# Fitting a Nanobody to Subunit F of a Sodium-Pumping Reductase

The target was subunit F of the Na(+)-translocating NADH-quinone reductase from Flavobacteriales, possibly a single domain of it. The site posed a mixed chemical problem. A helix offered greasy, polar and charged side chains in close succession, and beside it lay strands with exposed aromatic and aliphatic residues. A binder had to bury the greasy parts without leaving the polar ones unsatisfied.

The structures and the outcomes were computed, not measured: a structure prediction model's view of the interface stood in for the effect of each change.

Target sequence: MEPLSQQDLHHLAMNHVGKELEKQGFEFIAINSQLKKHPQFVCVDKPTNTLHFVMVQAVTYPDNPADYDVLFMETFINHAKGKKAKVLFAGVGFANAEDFEKPILKNQDYILHYEGIKEIL

Starting nanobody, numbered sequentially along the chain: QVQLVESGGSLVQPGGSLRLSCAASGRTSILIKMGWFRQAPGKEREFVAAINLRSGSTNYADSAKGRFTLSRDNTKNTVYLQMNSLKPDDTAVYYCAATYFDSGIENEDGYMYWGQGTQVTVSS

Predicted complex (target, then binder):
């Protein structure tokens, strides 16, 4: 069986976060699913009509999904201010369900750790 | 912002054929892949087939290969599952699913949008 690639993990994380964004009433304007293409979601909060840029991060055990590149995020926040957009962050952690020390395999169960969407800006 | 509606589920005798349809509506321009899953009573939902809406490339579960054909009509935002040589083991609720990427992940976690399902029953 093949391991999930970082791009595969990124897609899984985006699907999870995207479902939450729709549940919260966001309307998608643009979606960038390729790894390293930011933001992953451009969306509008329907009640306020406010633009939001959503940054999604996928990591594997033992990395902490809440830990993002502070320097990159700072640059991105400045860009978002120029667009009058809010910035949201969602980190998603993955682990092999049977052995945390092993890679996560395609079409096998895994553990997903997710603490929700956090407002950065 | 995408709704999926399945149709075509029916009662059919073993060896028969059915064609399922799934129509997507709403913001369909974001969709990259559509597919079919099924769930028999007491069993987990399982992958059947998927099609990349841009390339036309298809992928089938082993249980579907040679018997099922997935096709698309992008002008109607609709995919079709032609099911031939049906067996009692094909009895299930068939769900349409769609998502905005194609990663080769063919389980529920790889799909964003889901229909309500259409019942297929294969019984003598």
């Amino acid at each position: 069986m093949e391991p999930l690639s970082q791009q595969d993990l990124h897609h899984l994380a985006m699907n999870h976060v995207g479902k939450e964004l729709e549940k919260q009433g966001f309307e998608f304007i643009a979606i960038n699913s390729q790894l390293k293409k930011h933001p992953q979601f451009v969306c509008v909060d329907k009640p306020t009509n406010t633009l939001h840029f959503v940054m999604v991060q996928a990591v594997t055990y033992p990395d902490n999904p809440a830990d993002y590149d502070v320097l990159f995020m700072e640059t991105f926040i400045n860009h978002a201010k120029g667009k009058k957009a809010k910035v949201l962050f969602a980190g998603v952690g993955f682990a092999n369900a049977e052995d945390f020390e092993k890679p996560i395999l395609k079409n096998q169960d895994y553990i997903l750790h997710y603490e929700g969407i956090k407002e950065i800006l | 912002q995408v709704q999926l509606v399945e149709s075509g589920g029916s009662l059919v005798q073993p060896g028969g054929s059915l064609r399922l349809s799934c129509a997507a509506s709403g913001r369909t321009s974001i969709l990259i892949k559509m597919g079919w899953f099924r769930q028999a009573p007491g069993k987990e939902r399982e992958f059947v087939a998927a099609i990349n809406l841009r390339s036309g490339s298809t992928n089938y579960a082993d249980s579907a290969k040679g018997r099922f054909t997935l096709s698309r009509d992008n002008t109607k935002n609709t995919v079709y599952l032609q099911m031939n040589s049906l067996k009692p083991d094909d009895t299930a609720v068939y769900y349409c699913a769609a998502t905005y990427f194609d990663s080769g992940i063919e389980n529920e976690d790889g799909y964003m949008y889901w229909g309500q399902g259409t019942q297929v029953t294969v019984s003598s």

In the starting model, most of the contacts came from the binder's long CDR3. Its Tyr100 reached target Ile31 and Phe41, Phe101 lay against His11 and Asn15, Asp109 hydrogen-bonded to Tyr110, and Tyr113 hydrogen-bonded to Glu22. This design was the first current lead.

## Arginine in place of Glu108

With arginine in place of Glu108, the variant's predicted grip on the target was no tighter or looser than before. Glu108, in CDR3, had only brushed target Lys19, and the arginine found no lasting partner. The backbone hydrogen bond from binder Tyr111 to Lys19 also disappeared. Probably neither charge was doing much at this spot. The starting design stayed the current lead.

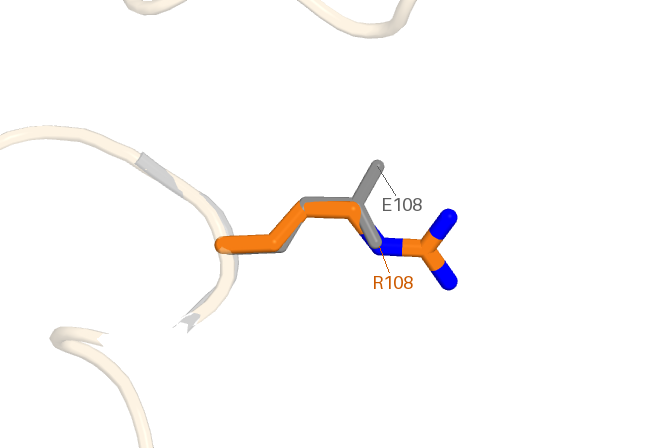
Arginine in place of Glu108, with the old side chain gray and the new one orange; no target residue, which would be blue, is close enough to be drawn. Each close-up shows one of several predicted models, with close polar atoms joined by dashes; the discussion ignores those that don't recur across predictions.

## Proline in place of Tyr113

Proline in place of Tyr113, near the end of CDR3, was predicted to weaken binding to the target. Tyr113 had hydrogen-bonded to target Glu22 and lain against it. The model could not place the proline variant with confidence, so its contacts can't be read. Proline has neither a hydroxyl nor an aromatic ring, which may be why it was a poor substitute. The current lead was unchanged.

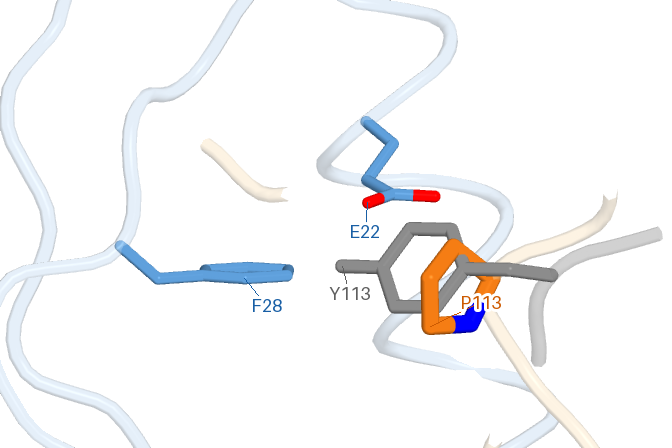
Proline in place of Tyr113, near target residues Glu22 and Phe28.

## Isoleucine in place of Gly110

Of the two, the current lead and the variant with isoleucine in place of Gly110, the better predicted binder was the variant. Gly110, in CDR3, had sat close to target Leu12 and Asn15 with no side chain to offer. Isoleucine settled against Leu12, while binder Phe101 gained contact with Ser33 and Ile105 with Lys106. There were losses too: Ile30 left target Ile31, and the backbone hydrogen bonds from Tyr111 to Lys19 and from Met112 to Asn15 went. Greasy contact with Leu12 probably outweighed them. This variant became the current lead.

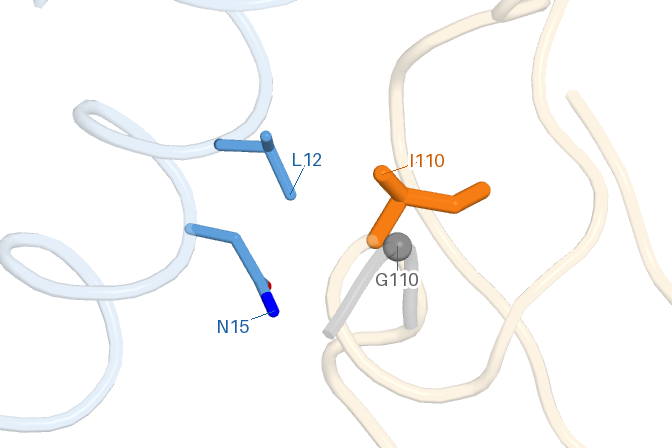
Isoleucine in place of Gly110, near target residues Leu12 and Asn15.

## Tryptophan in place of Tyr100

Once tryptophan stood in place of Tyr100, the binder was expected to grip the target far more loosely than the current lead did. Tyr100, in CDR3, had packed against target Ile31 and Phe41. Tryptophan kept both and added Gly18 and Phe28, and binder Ile30 regained Ile31. More contact did not mean a better prediction, and the contact list doesn't say why; the larger ring system may simply have fitted poorly. The current lead, with Ile110, stood.

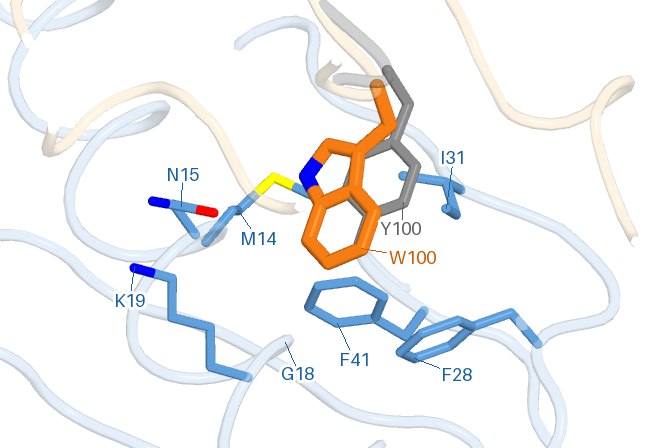
Tryptophan in place of Tyr100, near target residues Met14, Asn15, Gly18, Lys19, Phe28, Ile31 and Phe41.

## Tryptophan in place of Phe101

Tryptophan in place of Phe101 appeared, in the prediction, to impair binding to the target severely. Phe101, next along CDR3, had nestled against target His11, Asn15 and Ser33. The model gave no trustworthy placement for the variant, so there are no new contacts to compare. Tryptophan's extra bulk is a plausible culprit, but no more than that. The current lead stayed as it was.

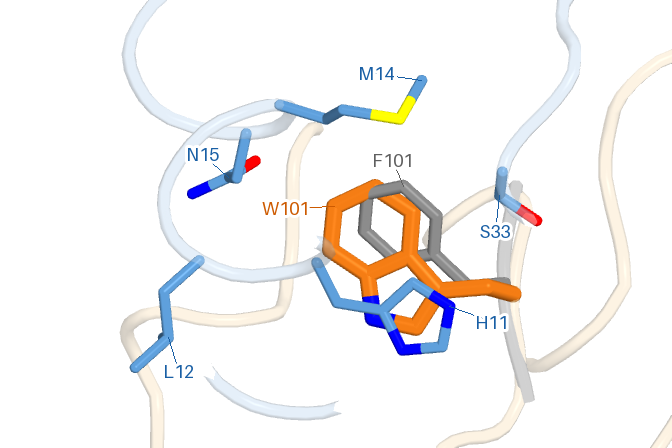
Tryptophan in place of Phe101, near target residues His11, Leu12, Met14, Asn15 and Ser33.

## Threonine in place of Met112

Threonine in place of Met112 versus the current lead: much stronger, by prediction. Met112, late in CDR3, had spread over target Gly18, Lys19, Glu22 and Phe28. Threonine gave up that broad contact and hydrogen-bonded to Asn15 instead. Binder Ile110 also came to rest on His11, though Ile105 let go of Lys106. A small polar side chain probably suited this polar stretch of helix better than a long greasy one. This variant became the current lead, now carrying Ile110 and Thr112.

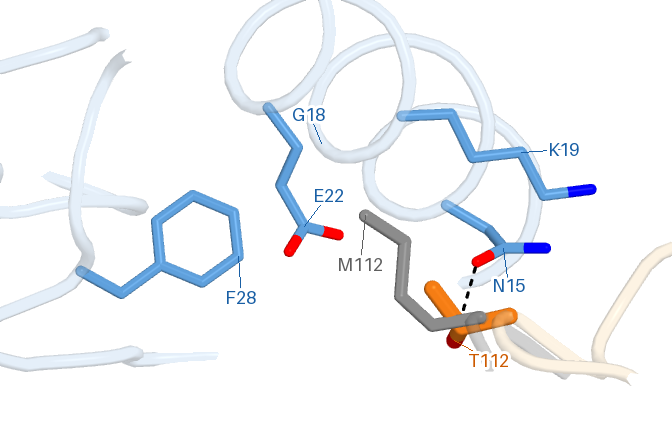
Threonine in place of Met112, near target residues Asn15, Gly18, Lys19, Glu22 and Phe28.

## Serine in place of Arg27

With serine in place of Arg27, the variant's grip on the target was, by prediction, about what it had been. Arg27, in CDR1, had formed a salt bridge with target Glu27 and hydrogen-bonded to the backbone of Phe28. Serine made no steady contact at all. Losing a salt bridge at so little predicted cost suggests that this one, perhaps exposed to water, contributed little. Arg27 stayed in the current lead.

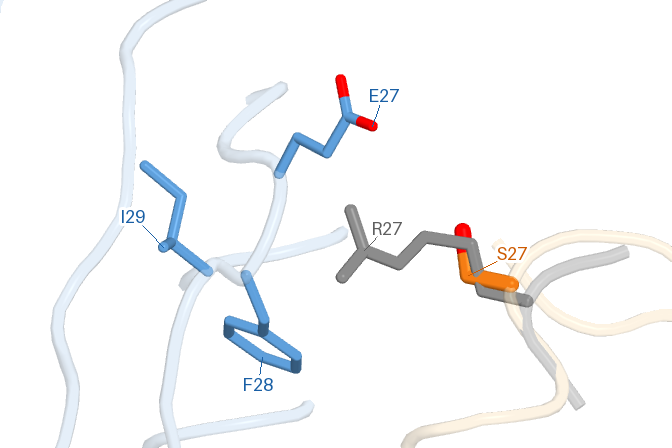
Serine in place of Arg27, near target residues Glu27, Phe28 and Ile29.

## Phenylalanine in place of Tyr100

Phenylalanine in place of Tyr100, back in CDR3, was predicted to weaken binding to the target. Both side chains packed against the same target residues: Phe28, Ile31 and Phe41. The only chemical difference was the tyrosine's hydroxyl, which made no steady hydrogen bond to the target in the current lead. The contacts therefore don't explain the drop, though the hydroxyl seems to have mattered somehow. The current lead kept Tyr100.

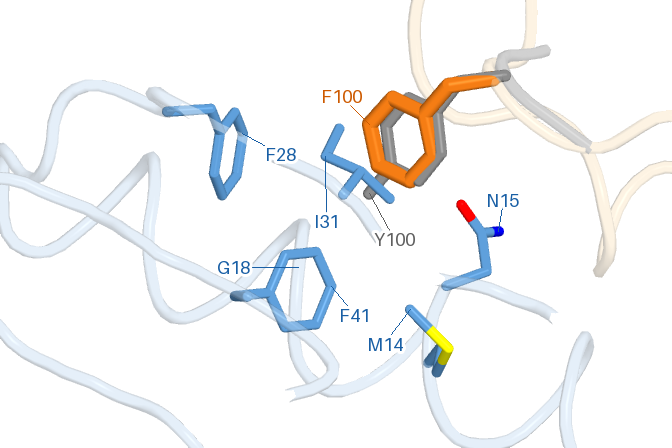
Phenylalanine in place of Tyr100, near target residues Met14, Asn15, Gly18, Phe28, Ile31 and Phe41.

## Histidine in place of Tyr113

Of the two, the current lead and the variant with histidine in place of Tyr113, the better predicted binder was, by a wide margin, the current lead. Tyr113 was still hydrogen-bonding to target Glu22 and packing on it. Histidine is also aromatic and polar, yet the model found no reliable pose for it, so the contacts can't account for the result. Tyr113 stayed.

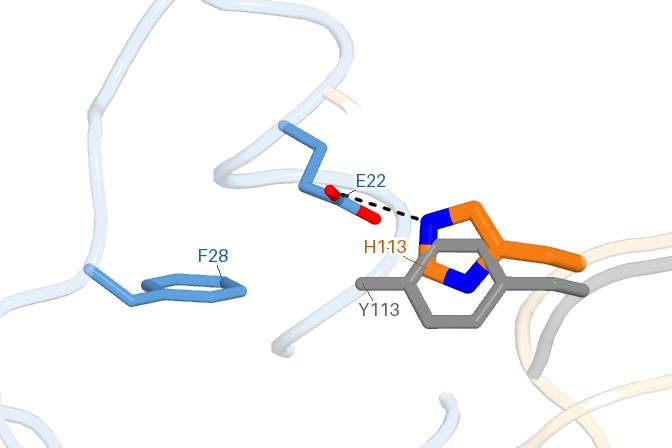
Histidine in place of Tyr113, near target residues Glu22 and Phe28.

## Arginine in place of Glu106

Once arginine stood in place of Glu106, the binder was expected to grip the target more tightly than the current lead did. Glu106, in the middle of CDR3, had made no steady contact with the target, and neither did the arginine. The edit reversed a charge, but nothing in the contacts shows how that helped. The variant became the current lead, with Arg106, Ile110 and Thr112.

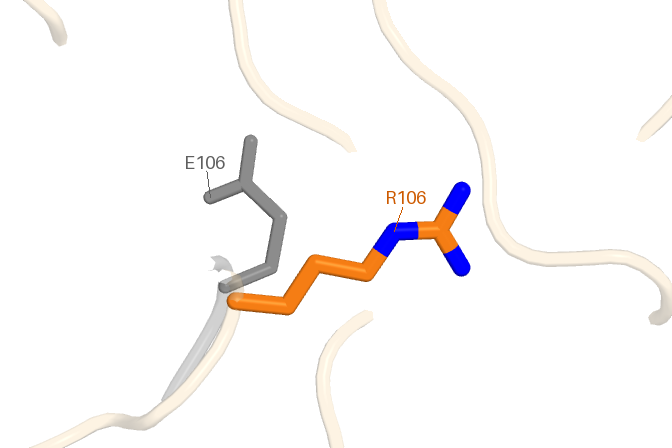
Arginine in place of Glu106, with no target residue close enough to be drawn.

## Leucine in place of Ile110

Leucine in place of Ile110 appeared to impair predicted binding to the target badly. Both side chains touched His11 and Leu12 on the target. Around the leucine, however, binder Ile105 lost Leu12, and Tyr111 lost its backbone hydrogen bond to Asn15. Gln1 and Ile30 picked up contacts with Phe28 and Ile31, evidently without making up for it. Since the two residues are equally greasy, the difference probably lay in side-chain shape. Ile110 stayed in the current lead.

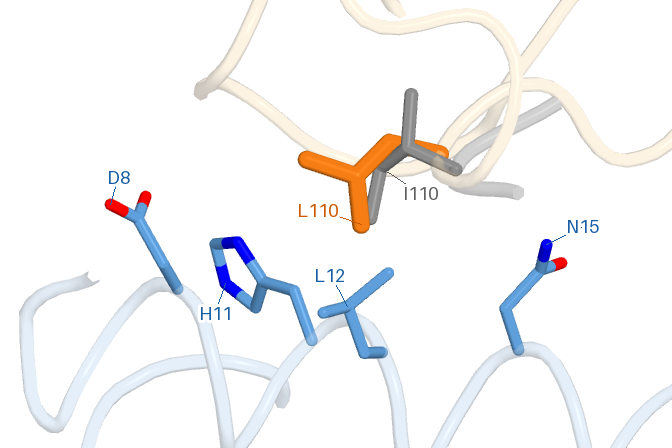
Leucine in place of Ile110, near target residues Asp8, His11, Leu12 and Asn15.

## Glycine in place of Phe101

Glycine in place of Phe101 versus the current lead: far weaker, by prediction. Phe101 had packed against target His11, Met14, Asn15 and Ser33. Glycine kept only a backbone hydrogen bond to His11, and binder Tyr100 lost Phe28. New contacts from Gln1 to Phe28 and from Ile30 to Ile31 did not rescue the variant. The missing aromatic side chain is the likely reason. Phe101 stayed.

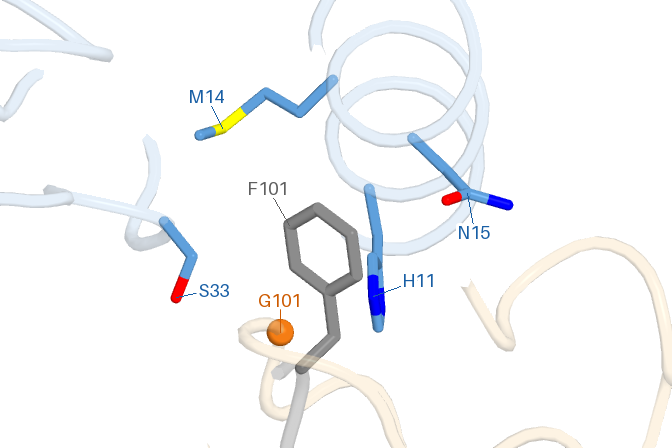
Glycine in place of Phe101, near target residues His11, Met14, Asn15 and Ser33.

## Leucine in place of Gly104

With leucine in place of Gly104, the variant's predicted grip on the target was neither tighter nor looser than before. Neither residue, in the middle of CDR3, made steady contact with the target. Binder Asp109 did pack on Tyr110 in the variant, with no visible benefit. A greasy side chain with nothing to cover probably had little to add. The current lead was unchanged.

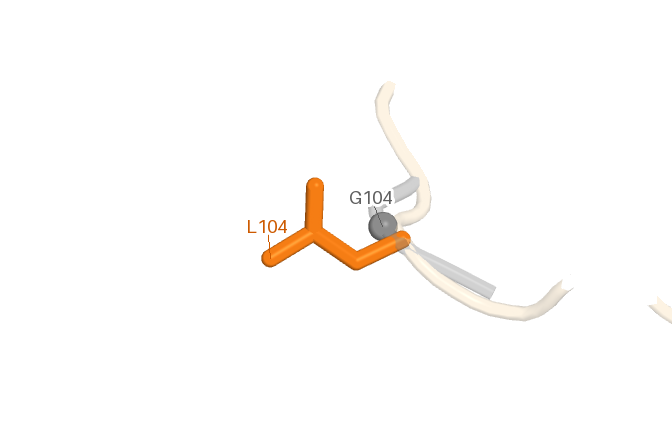
Leucine in place of Gly104, with no target residue close enough to be drawn.

## Valine in place of Thr112

Valine in place of Thr112, in CDR3, was predicted to weaken binding to the target greatly. Thr112 had hydrogen-bonded to target Asn15 and packed on Lys19. Valine, close to threonine in size but without its hydroxyl, only grazed Asn15, Lys19 and Glu22. Tyr111 also lost its backbone hydrogen bond to Asn15, while Gln1 gained contact with Phe28. The lost polar group is the likeliest cause. Thr112 stayed in the current lead.

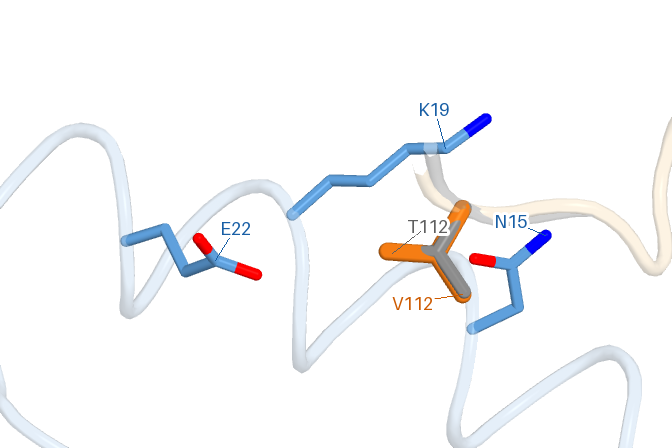
Valine in place of Thr112, near target residues Asn15, Lys19 and Glu22.

## Valine in place of Asp109

Of the two, the current lead and the variant with valine in place of Asp109, the far better predicted binder was the current lead. Asp109, in CDR3, had hydrogen-bonded to target Tyr110, and its backbone to Asn15. Valine kept the backbone bond and packed on Leu12, but lost Tyr110; Tyr111 lost its own bond to Asn15. Trading a polar contact for a greasy one was probably a poor exchange. Asp109 stayed.

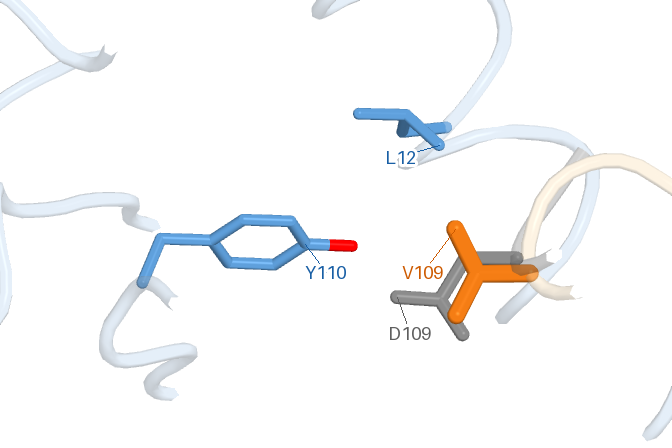
Valine in place of Asp109, near target residues Leu12 and Tyr110.

## Phenylalanine in place of Tyr113

Once phenylalanine stood in place of Tyr113, the binder was expected to grip the target far more loosely than the current lead did. The ring still packed on target Glu22, but the hydrogen bond to it was gone. Gln1's new contact with Phe28 did not compensate. The absent hydroxyl probably left Glu22 poorly satisfied. The current lead kept Tyr113.

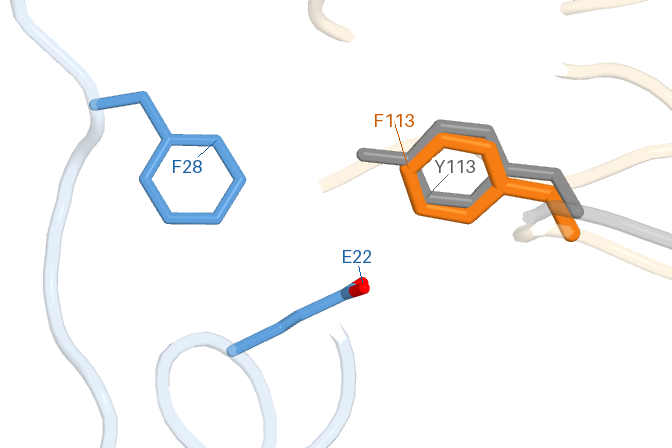
Phenylalanine in place of Tyr113, near target residues Glu22 and Phe28.

## Methionine in place of Asp109

Methionine in place of Asp109 appeared to impair predicted binding to the target severely. Its backbone still hydrogen-bonded to Asn15, but the side chain's bond to Tyr110 was lost, as it had been with valine. A greasy side chain probably could not replace the polar one here. Asp109 stayed, and the current lead stood.

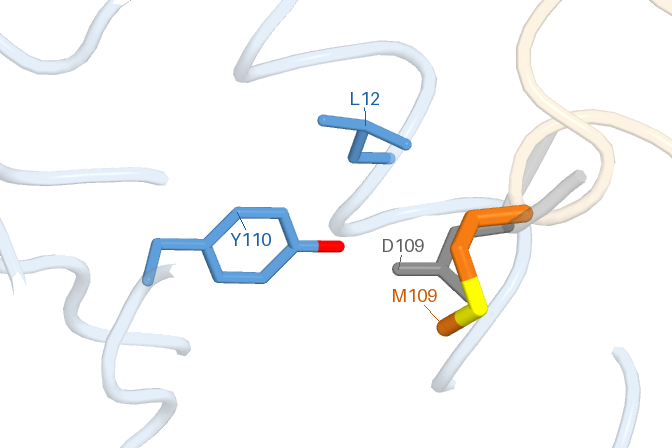
Methionine in place of Asp109, near target residues Leu12 and Tyr110.

## The best design

The overall best carried three replacements: arginine at 106, isoleucine at 110 and threonine at 112. It was predicted to bind far better than the starting design.

Best design: QVQLVESGGSLVQPGGSLRLSCAASGRTSILIKMGWFRQAPGKEREFVAAINLRSGSTNYADSAKGRFTLSRDNTKNTVYLQMNSLKPDDTAVYYCAATYFDSGIRNEDIYTYWGQGTQVTVSS

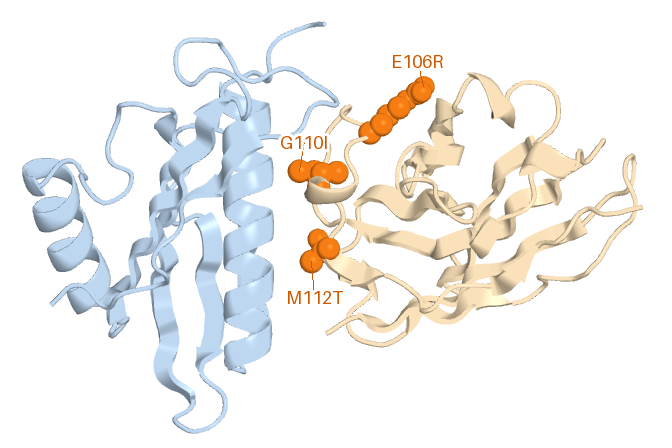
The whole final complex, with the target pale blue, the binder pale orange, and the side chains that differ from the start shown as orange spheres.

## What this target wants from a binder

The predictions favor a CDR3 that matches the site's mixed chemistry residue by residue. Position 100 wants tyrosine: phenylalanine and tryptophan both fared worse despite good packing. Position 101 wants phenylalanine against His11 and its neighbors, since neither glycine nor tryptophan would do. Position 110 wants isoleucine over Leu12, and even leucine was a poor stand-in.

Between and beyond these, polarity counts. The predictions favor aspartate at 109, facing Tyr110; a small hydroxyl-bearing threonine at 112, beside Asn15; and tyrosine at 113, where Glu22 appears to want both a ring and a hydrogen bond. Greasy replacements at 109 and 112 are best avoided, as is anything yet tried at 113.

Positions 27, 104 and 108 tolerated the single change tried at each. Arginine at 106 is favored, for reasons the contacts don't reveal. The broader lesson is that added contact is not a reliable guide: several variants gained contacts and were still predicted to bind worse.